The starting design was a 68-residue minibinder that lay against an ArsR-family transcriptional regulator from Eubacteriales, meeting it with an N-terminal loop and two helices. All structures and binding changes described here were predicted by computation; none was observed experimentally.

Target sequence: MYEEVFKALGEPTRLKIIRLLAEKELCVCDLEEIMDISQPRVSQHLKILKQAGLVKERKEGKKRICSFNREFFDWFMEEFSFFMHRPLHEVEEFAEEVKRMQNLDYDTCAIRRKSLSKKSRINGQEEK

Starting design: GYSEEAQDSPEFFDFLDREFIRIRRDARREYRRRYGYLDDDDLDEDFRYFYDRFFEDNVDRYYEDFLA

The two are predicted to dock like this:
Amino acid sequence: MYEEVFKALGEPTRLKIIRLLAEKELCVCDLEEIMDISQPRVSQHLKILKQAGLVKERKEGKKRICSFNREFFDWFMEEFSFFMHRPLHEVEEFAEEVKRMQNLDYDTCAIRRKSLSKKSRINGQEEK
Amino acid sequence: GYSEEAQDSPEFFDFLDREFIRIRRDARREYRRRYGYLDDDDLDEDFRYFYDRFFEDNVDRYYEDFLA
Repeated sequence: MYEEVFKALGEPTRLKIIRLLAEKELCVCDLEEIMDISQPRVSQHLKILKQAGLVKERKEGKKRICSFNREFFDWFMEEFSFFMHRPLHEVEEFAEEVKRMQNLDYDTCAIRRKSLSKKSRINGQEEK
Repeated sequence: GYSEEAQDSPEFFDFLDREFIRIRRDARREYRRRYGYLDDDDLDEDFRYFYDRFFEDNVDRYYEDFLA
């Protein structure tokens, strides 16, 4: 769920579109003019932003008005901040990683170097 | 359907730019079929609204053209 939003924001054109919509509601033709990009390119970027929940649209007469979904964005940023700050053992998808963290050896790096050295013999590197 | 990640590539966006005239022509043809007359003025708000929906409904087909 987090990756869909970050992928939508992680593109320069879409980041500009979102910032413009955070300032003012705009129709598609406004974005074409302001951004100086083609109609299908704007439409595809808007589709991606809407699918991520970042942009809403409504019909006003014969215009399709795009707006920034500020409520969703604020909620998402708080949720992501909570994900990063809560105790890791409370994060279900990290259950196996937490077990491994609790079982870390004092000299984990030395153990990993020995394993890499065995693999390196296959690749022609010499092991001392 | 095609995944959103597949349709978010720089190459597909470049394809859309190259095909801009054809995609708009396709939308005009479908608009005329449904509603009859369309002035060729790109400022027509009825057509602009129709185009946005037409594109979203048909982007998978254009993506198939891109893959071909």

In the binder's loop, Glu5 and Asp8 formed salt bridges with the target's Lys7 and Arg14, respectively. The first helix set Phe13, Leu16 and Phe20 along the target's helical stretch from Pro40 to His45, while the binder's Asp14 and Asp17 paired with target Arg41. The second helix reached the same stretch through Tyr51 and Phe55, and also met a basic surface that included the target's Lys50, Lys59, Lys62 and Arg64.

The first candidate, Q7K/R53D, outperformed the starting design in predicted binding. On the binder's second helix, Arg53 had only grazed target Arg64, whereas Asp53 formed salt bridges with both target Lys59 and Arg64. In the loop, the new Lys7 lost a backbone hydrogen bond to target Gln44 and sat near the like-charged target Lys47. Placing an acid against the basic surface offered a plausible explanation, although the paired mutations could not be credited separately. Both were carried into the working design.

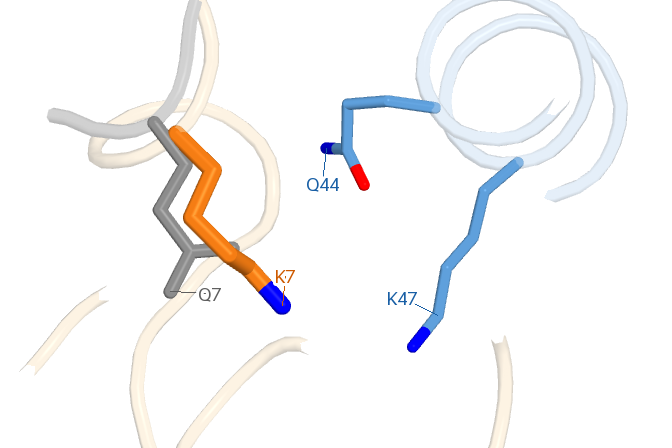
Q7K near target Gln44 and Lys47, with the old side chain in gray, the new one in orange and target residues in blue. Each close-up shows one of several predicted models, with close polar atoms joined by dashes; the description keeps to bonds found in a majority of the models.

In the model, K7Q/R48Y appeared to leave the binder worse at binding the target. The restored Gln7 hydrogen-bonded to target Gln44 and Lys47, and Tyr48, replacing a loosely engaged arginine on the second helix, hydrogen-bonded to target Glu32 and the backbone of Cys29. However, the binder's Glu4 lost its contacts with target Gln44 and Lys47, which may have outweighed those gains. Neither mutation was kept.

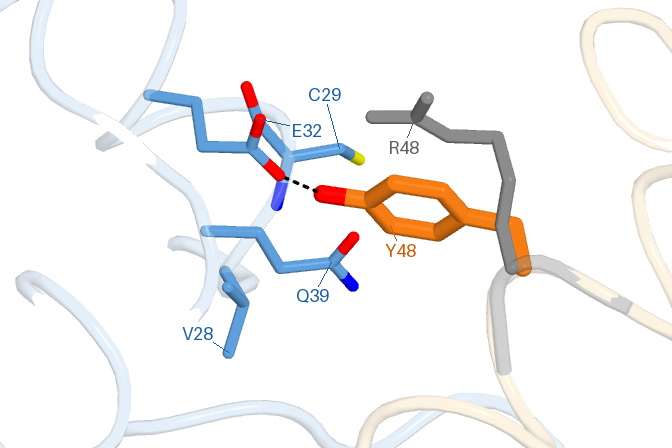
R48Y beside target Val28, Cys29, Glu32 and Gln39.

The E4S mutant looked like a step backward in the predictions. The binder's Glu4 had made a hydrogen bond to target Gln44 and a salt bridge to target Lys47, but the short, neutral serine found no lasting partner. Binder Glu5 also lost its bridge to target Lys7, suggesting that the glutamate at position 4 helped to seat the loop. It was retained.

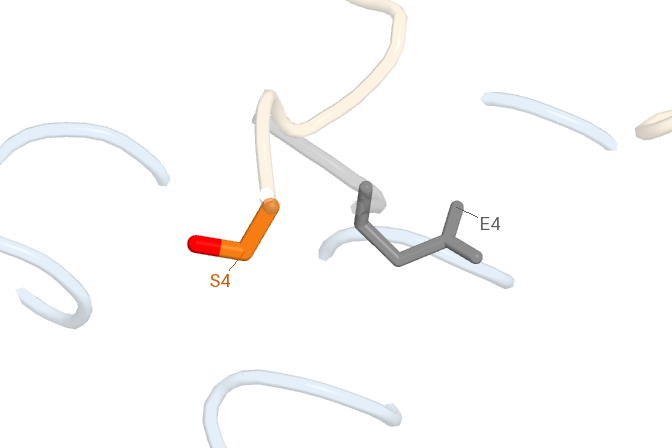
E4S, with the old binder overlaid on the new pose and no target residue near enough to be drawn.

If tested, Y51R would be expected to come out ahead of the working design. Tyr51, on the binder's second helix, had rested against target Gln39. Arginine preserved that packing, added a hydrogen bond to the same residue and reached target Glu32 to form a salt bridge. A long, cationic side chain thus seemed to suit this acidic spot on a largely basic site, and the mutation was adopted.

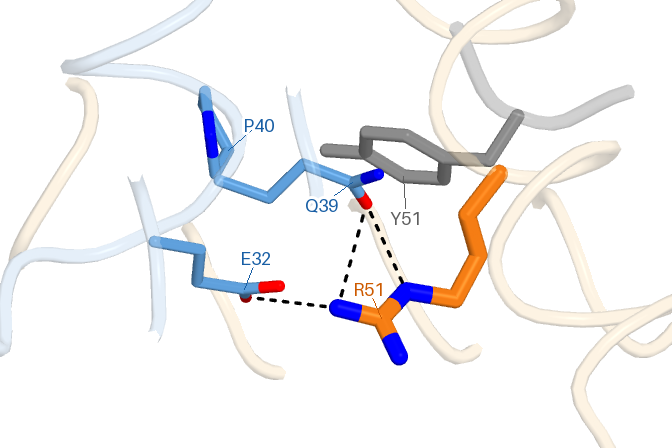
Y51R with target Glu32, Gln39 and Pro40.

The D8N variant underperformed the working design in computed binding and was set aside. Both side chains lay against target Ile48, but the loop's salt bridge to target Arg14 became a hydrogen bond. Because asparagine is close to aspartate in size and shape, the missing charge was the likely cause.

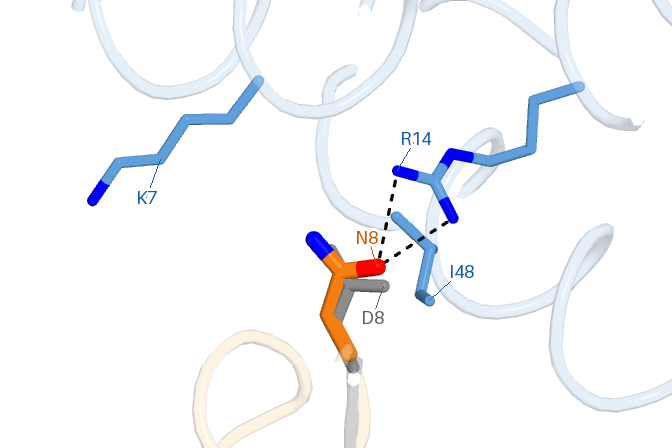
D8N among target Lys7, Arg14 and Ile48.

As modelled, F20A appeared to make the binder better at engaging the target. Phe20 on the first helix had touched target Ser38 and Pro40, and alanine retained only the proline contact, while binder Asp17 gained packing against target Arg41. Removing the bulky ring may have let the helix settle more comfortably, although the contacts gave only a partial explanation. Ala20 joined the working design.

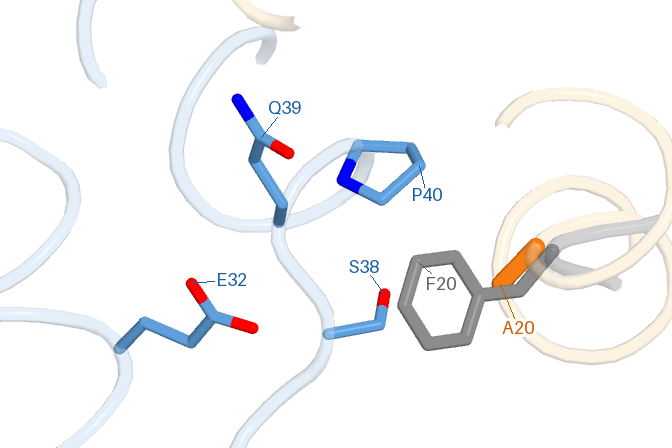
F20A near target Glu32, Ser38, Gln39 and Pro40.

The F13M mutant registered as a predicted setback and was not retained. On the first helix, Phe13 had fitted against target Arg41, Gln44, His45 and Ile48, with a backbone hydrogen bond to the arginine. Methionine lost that bond and the isoleucine contact, suggesting that a flexible hydrophobic chain filled this site less well than a flat ring.

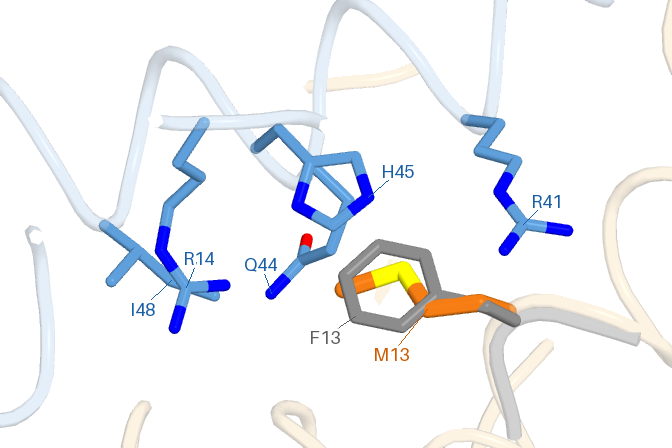
F13M surrounded by target Arg14, Arg41, Gln44, His45 and Ile48.

In a test, R48Y alone would be expected to finish about level with the working design. The binder's Arg48 had no persistent target contact at this stage, and tyrosine merely brushed target Cys29. With neither side chain much engaged, there was apparently little to gain or lose, and arginine stayed.

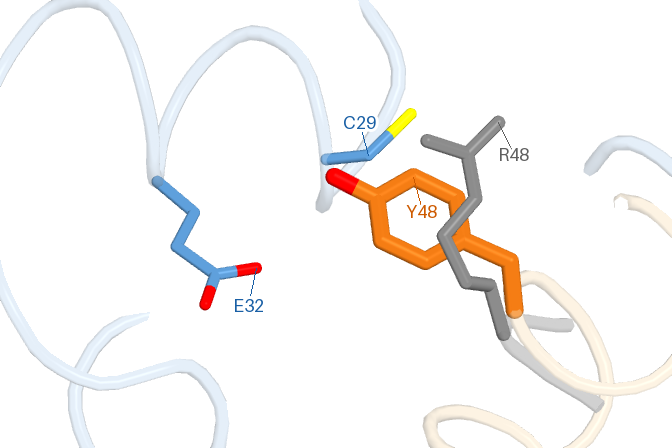
R48Y next to target Cys29 and Glu32.

Predicted binding of the F13L variant fell far below that of the working design. Leucine touched only target Gln44, giving up the ring's contacts with target Arg41, His45 and Ile48. The shorter, branched side chain was evidently unable to span this surface despite being hydrophobic, and it was rejected.

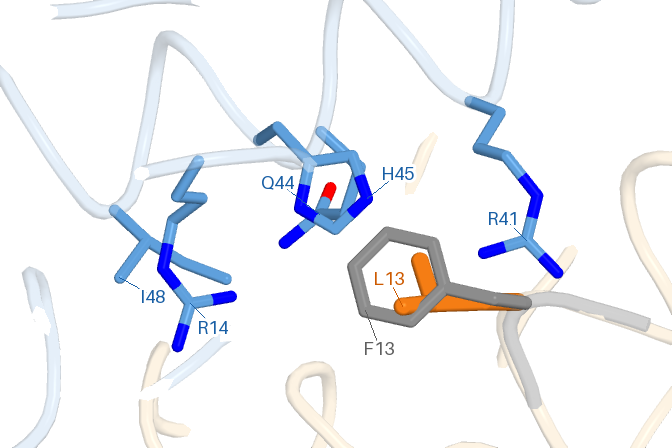
F13L with target Arg14, Arg41, Gln44, His45 and Ile48.

In the model, F13A/R51Y appeared to leave the binder far worse at binding the target. The mutations removed both the first helix's Phe13 ring and the charge that had paired with target Glu32. No reliable placement of this candidate emerged, so its contacts could not be described or the loss apportioned. The working design was unchanged.

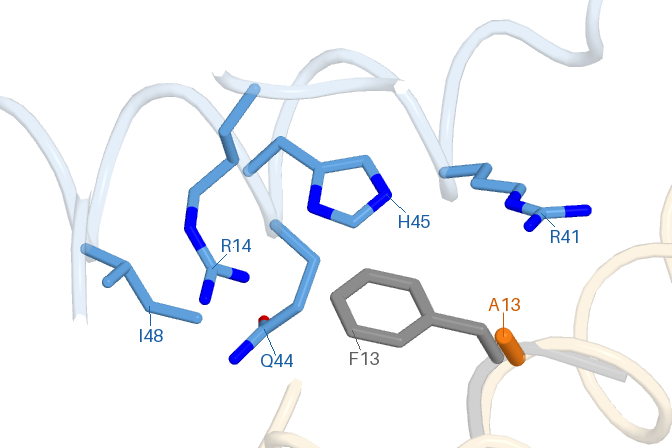
F13A in relation to target Arg14, Arg41, Gln44, His45 and Ile48.

The D17N/D46S mutant looked like a large step backward in computed affinity. Binder Asp17 had hydrogen-bonded to target Ser38 and formed a salt bridge with target Arg41, but asparagine only leaned against the arginine. On the second helix, Ser46 replaced a salt bridge to target Lys62 with a hydrogen bond. Binder Phe13 and Asp14 also lost their polar links to target Arg41. Removing acids opposite basic residues was probably costly, though the share of each was unresolved, and both aspartates were kept.

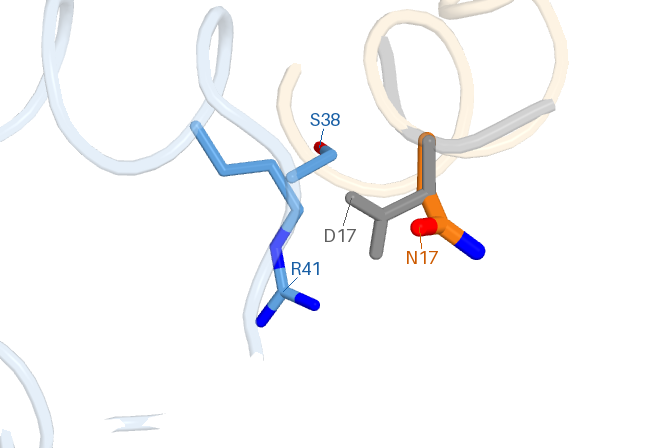
D17N facing target Ser38 and Arg41.

Were F13L/R51Y tested, it would be expected to fall far behind the working design. Binder Leu13 kept the backbone hydrogen bond to target Arg41 but missed target His45 and Ile48, while Tyr51 lay against target Gln39 and Pro40 without the bridge to Glu32. Since F13L alone had produced a large predicted loss, the reversion need not have contributed much. The pair was discarded.

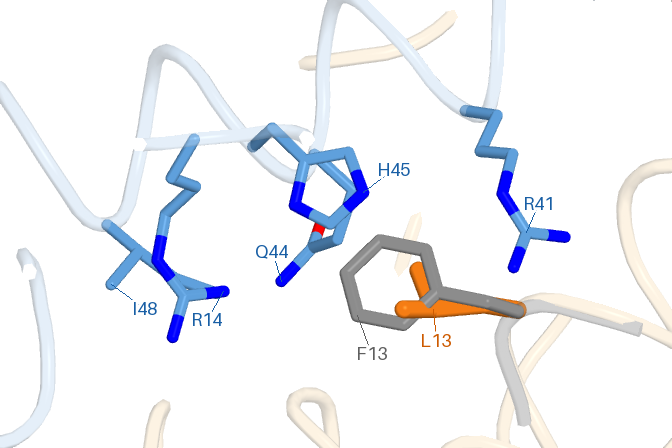
F13L in the double mutant, with target Arg14, Arg41, Gln44, His45 and Ile48.

The F55N variant's modelled binding roughly paralleled that of the working design. Phe55 on the second helix had covered target Pro40, Ser43 and Gln44; asparagine instead contacted target Gln39 and hydrogen-bonded to it. Binder Asp52 also lost its hydrogen bond to target Ser43. The new polar contact may have offset these losses, but it brought no advantage and phenylalanine remained.

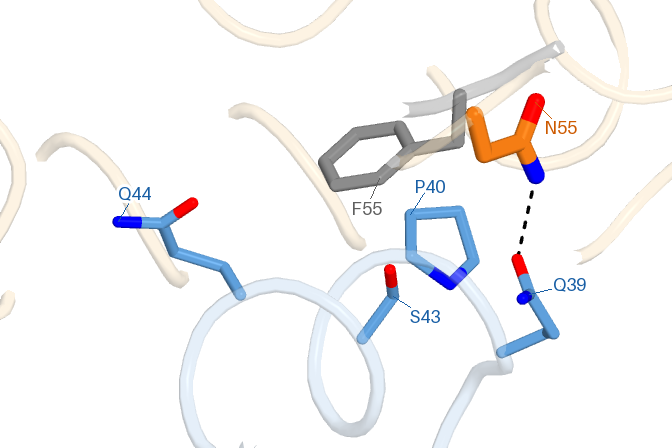
F55N alongside target Gln39, Pro40, Ser43 and Gln44.

By the calculation, F13D appeared to make the design a far poorer binder. Asp13 formed a salt bridge with target Arg41 and a hydrogen bond with target His45, but surrendered most of the ring's packing and approached the like-charged target Glu11. Meanwhile, binder Asp14 lost its own bridge to that arginine. Polar contacts apparently could not replace the aromatic surface, and the candidate was dropped.

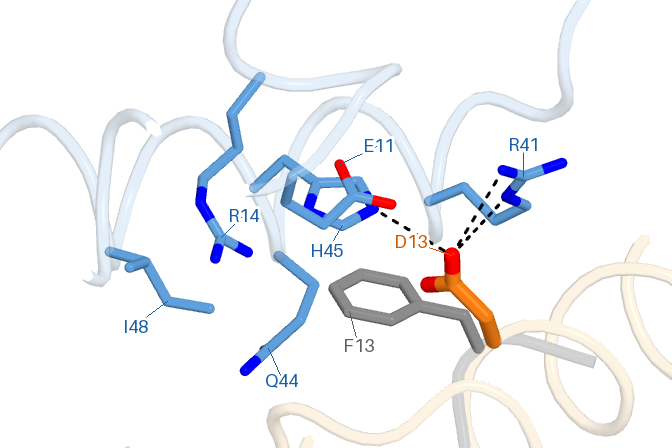
F13D among target Glu11, Arg14, Arg41, Gln44, His45 and Ile48.

The D8Q mutant amounted to a large predicted setback. Glutamine still rested on target Ile48 but lost the salt bridge to target Arg14, without the hydrogen bond that asparagine had offered. The binder's Glu4 also lost its hydrogen bond to target Gln44 and its packing against Lys47. Extra length may therefore have disturbed the loop beyond the loss of charge, and Asp8 stayed.

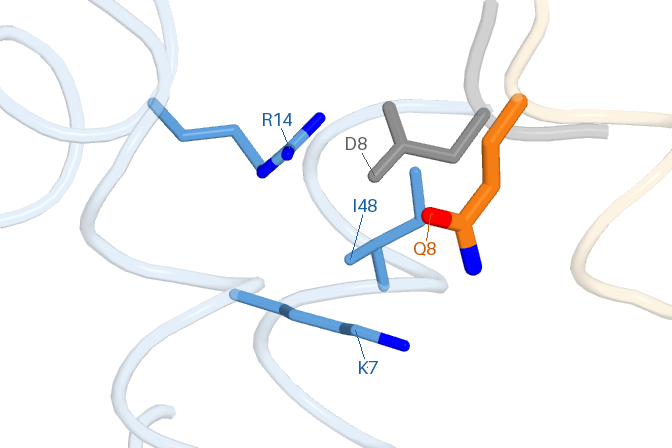
D8Q near target Lys7, Arg14 and Ile48.

On testing, I23L would be expected to come out about even with the working design. Both isomers touched target Pro40 from the first helix, so this contact seemed indifferent to where the side chain branched. Shifts in the second helix's contacts had no evident net effect, and isoleucine was retained.

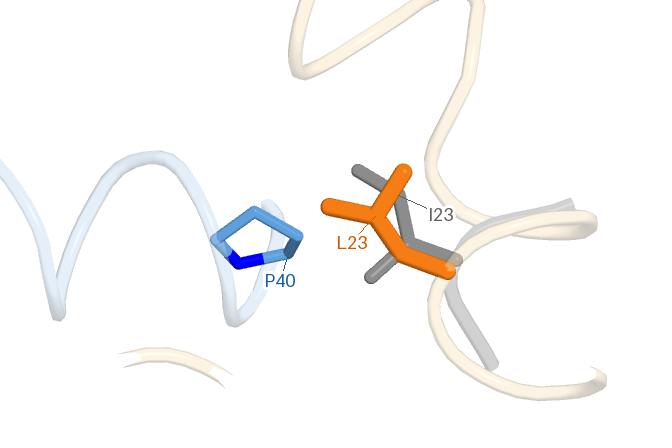
I23L against target Pro40.

The K7Q variant trailed the working design in predicted binding. This was despite binder Gln7 hydrogen-bonding to target Gln44 and Lys47 and removing a close pairing of positive charges. As in K7Q/R48Y, however, binder Glu4 lost its hydrogen bond to target Gln44, hinting that the two loop positions competed for it. The isolated reversion supported keeping the binder's Lys7, although its own contacts did not explain the preference.

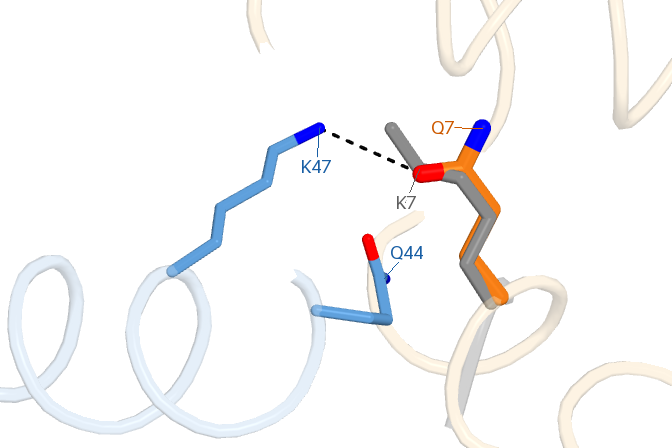
K7Q beside target Gln44 and Lys47.

In the model, D52V appeared to leave the binder better at binding the target. Asp52 on the second helix had hydrogen-bonded to target Ser43 and formed a salt bridge with target Arg64, but lay close to the acidic target Glu57. Valine exchanged these interactions for packing against target Val28 and Gln39. A nonpolar contact and relief from repulsion plausibly outweighed the lost bonds, and Val52 was carried forward.

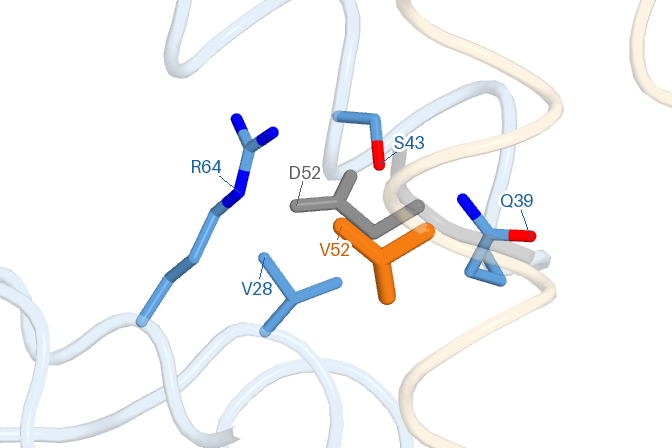
D52V with target Val28, Gln39, Ser43 and Arg64.

The D17W mutant looked like a step down in predicted affinity and was not adopted. Tryptophan only skimmed target Ser38 and Arg41, where aspartate had made a hydrogen bond and a salt bridge. Binder Phe13 and Asp14 lost their polar links to that arginine, as in D17N/D46S, suggesting that Asp17 helped to position it for its neighbors.

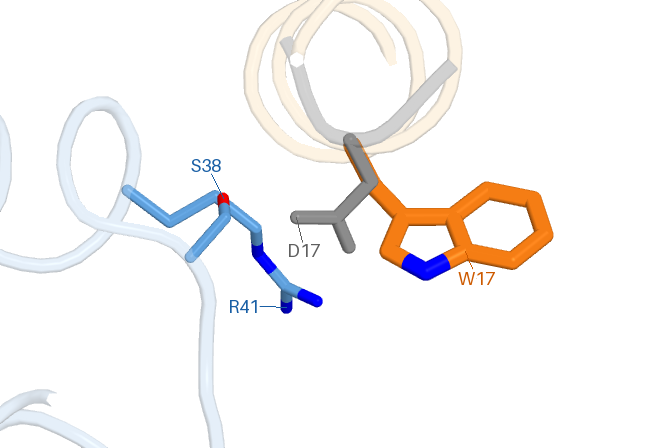
D17W opposite target Ser38 and Arg41.

The best design overall was Q7K/F20A/Y51R/D52V/R53D. It was predicted to bind far better than the starting design, and its interface was modelled with confidence.

Final design: GYSEEAKDSPEFFDFLDREAIRIRRDARREYRRRYGYLDDDDLDEDFRYFRVDFFEDNVDRYYEDFLA

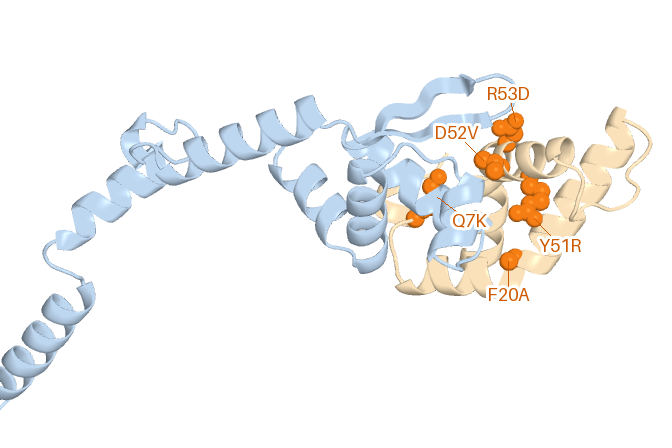
The final complex, with the target in pale blue, the binder in pale orange and side chains that differ from the start as orange spheres.

Taken together, the predictions favored a binder with an aromatic anchor flanked by well-placed acids. The anchor was Phe13, lying across target Arg41, Gln44 and His45; methionine was a poorer substitute, and leucine and aspartate were far poorer. The best-supported acids were the binder's Glu4 facing target Gln44 and Lys47, Asp8 facing target Arg14, and Asp17 facing target Ser38 and Arg41. Binder Asp46 and Asp53 complemented target Lys62 and Arg64 in the same way, although neither was examined alone.

Elsewhere on the binder, the predictions favored arginine at position 51 to reach target Glu32, a compact hydrophobic valine at 52 against target Val28, a small alanine at 20 beside target Pro40, and lysine over glutamine at 7. Positions 23, 48 and 55 tolerated the single substitutions tried. The changes to avoid, on this computed evidence, were removing the ring at position 13, neutralizing the acids at 4, 8 or 17, and adding local hydrogen bonds at the expense of a neighbor's established contacts.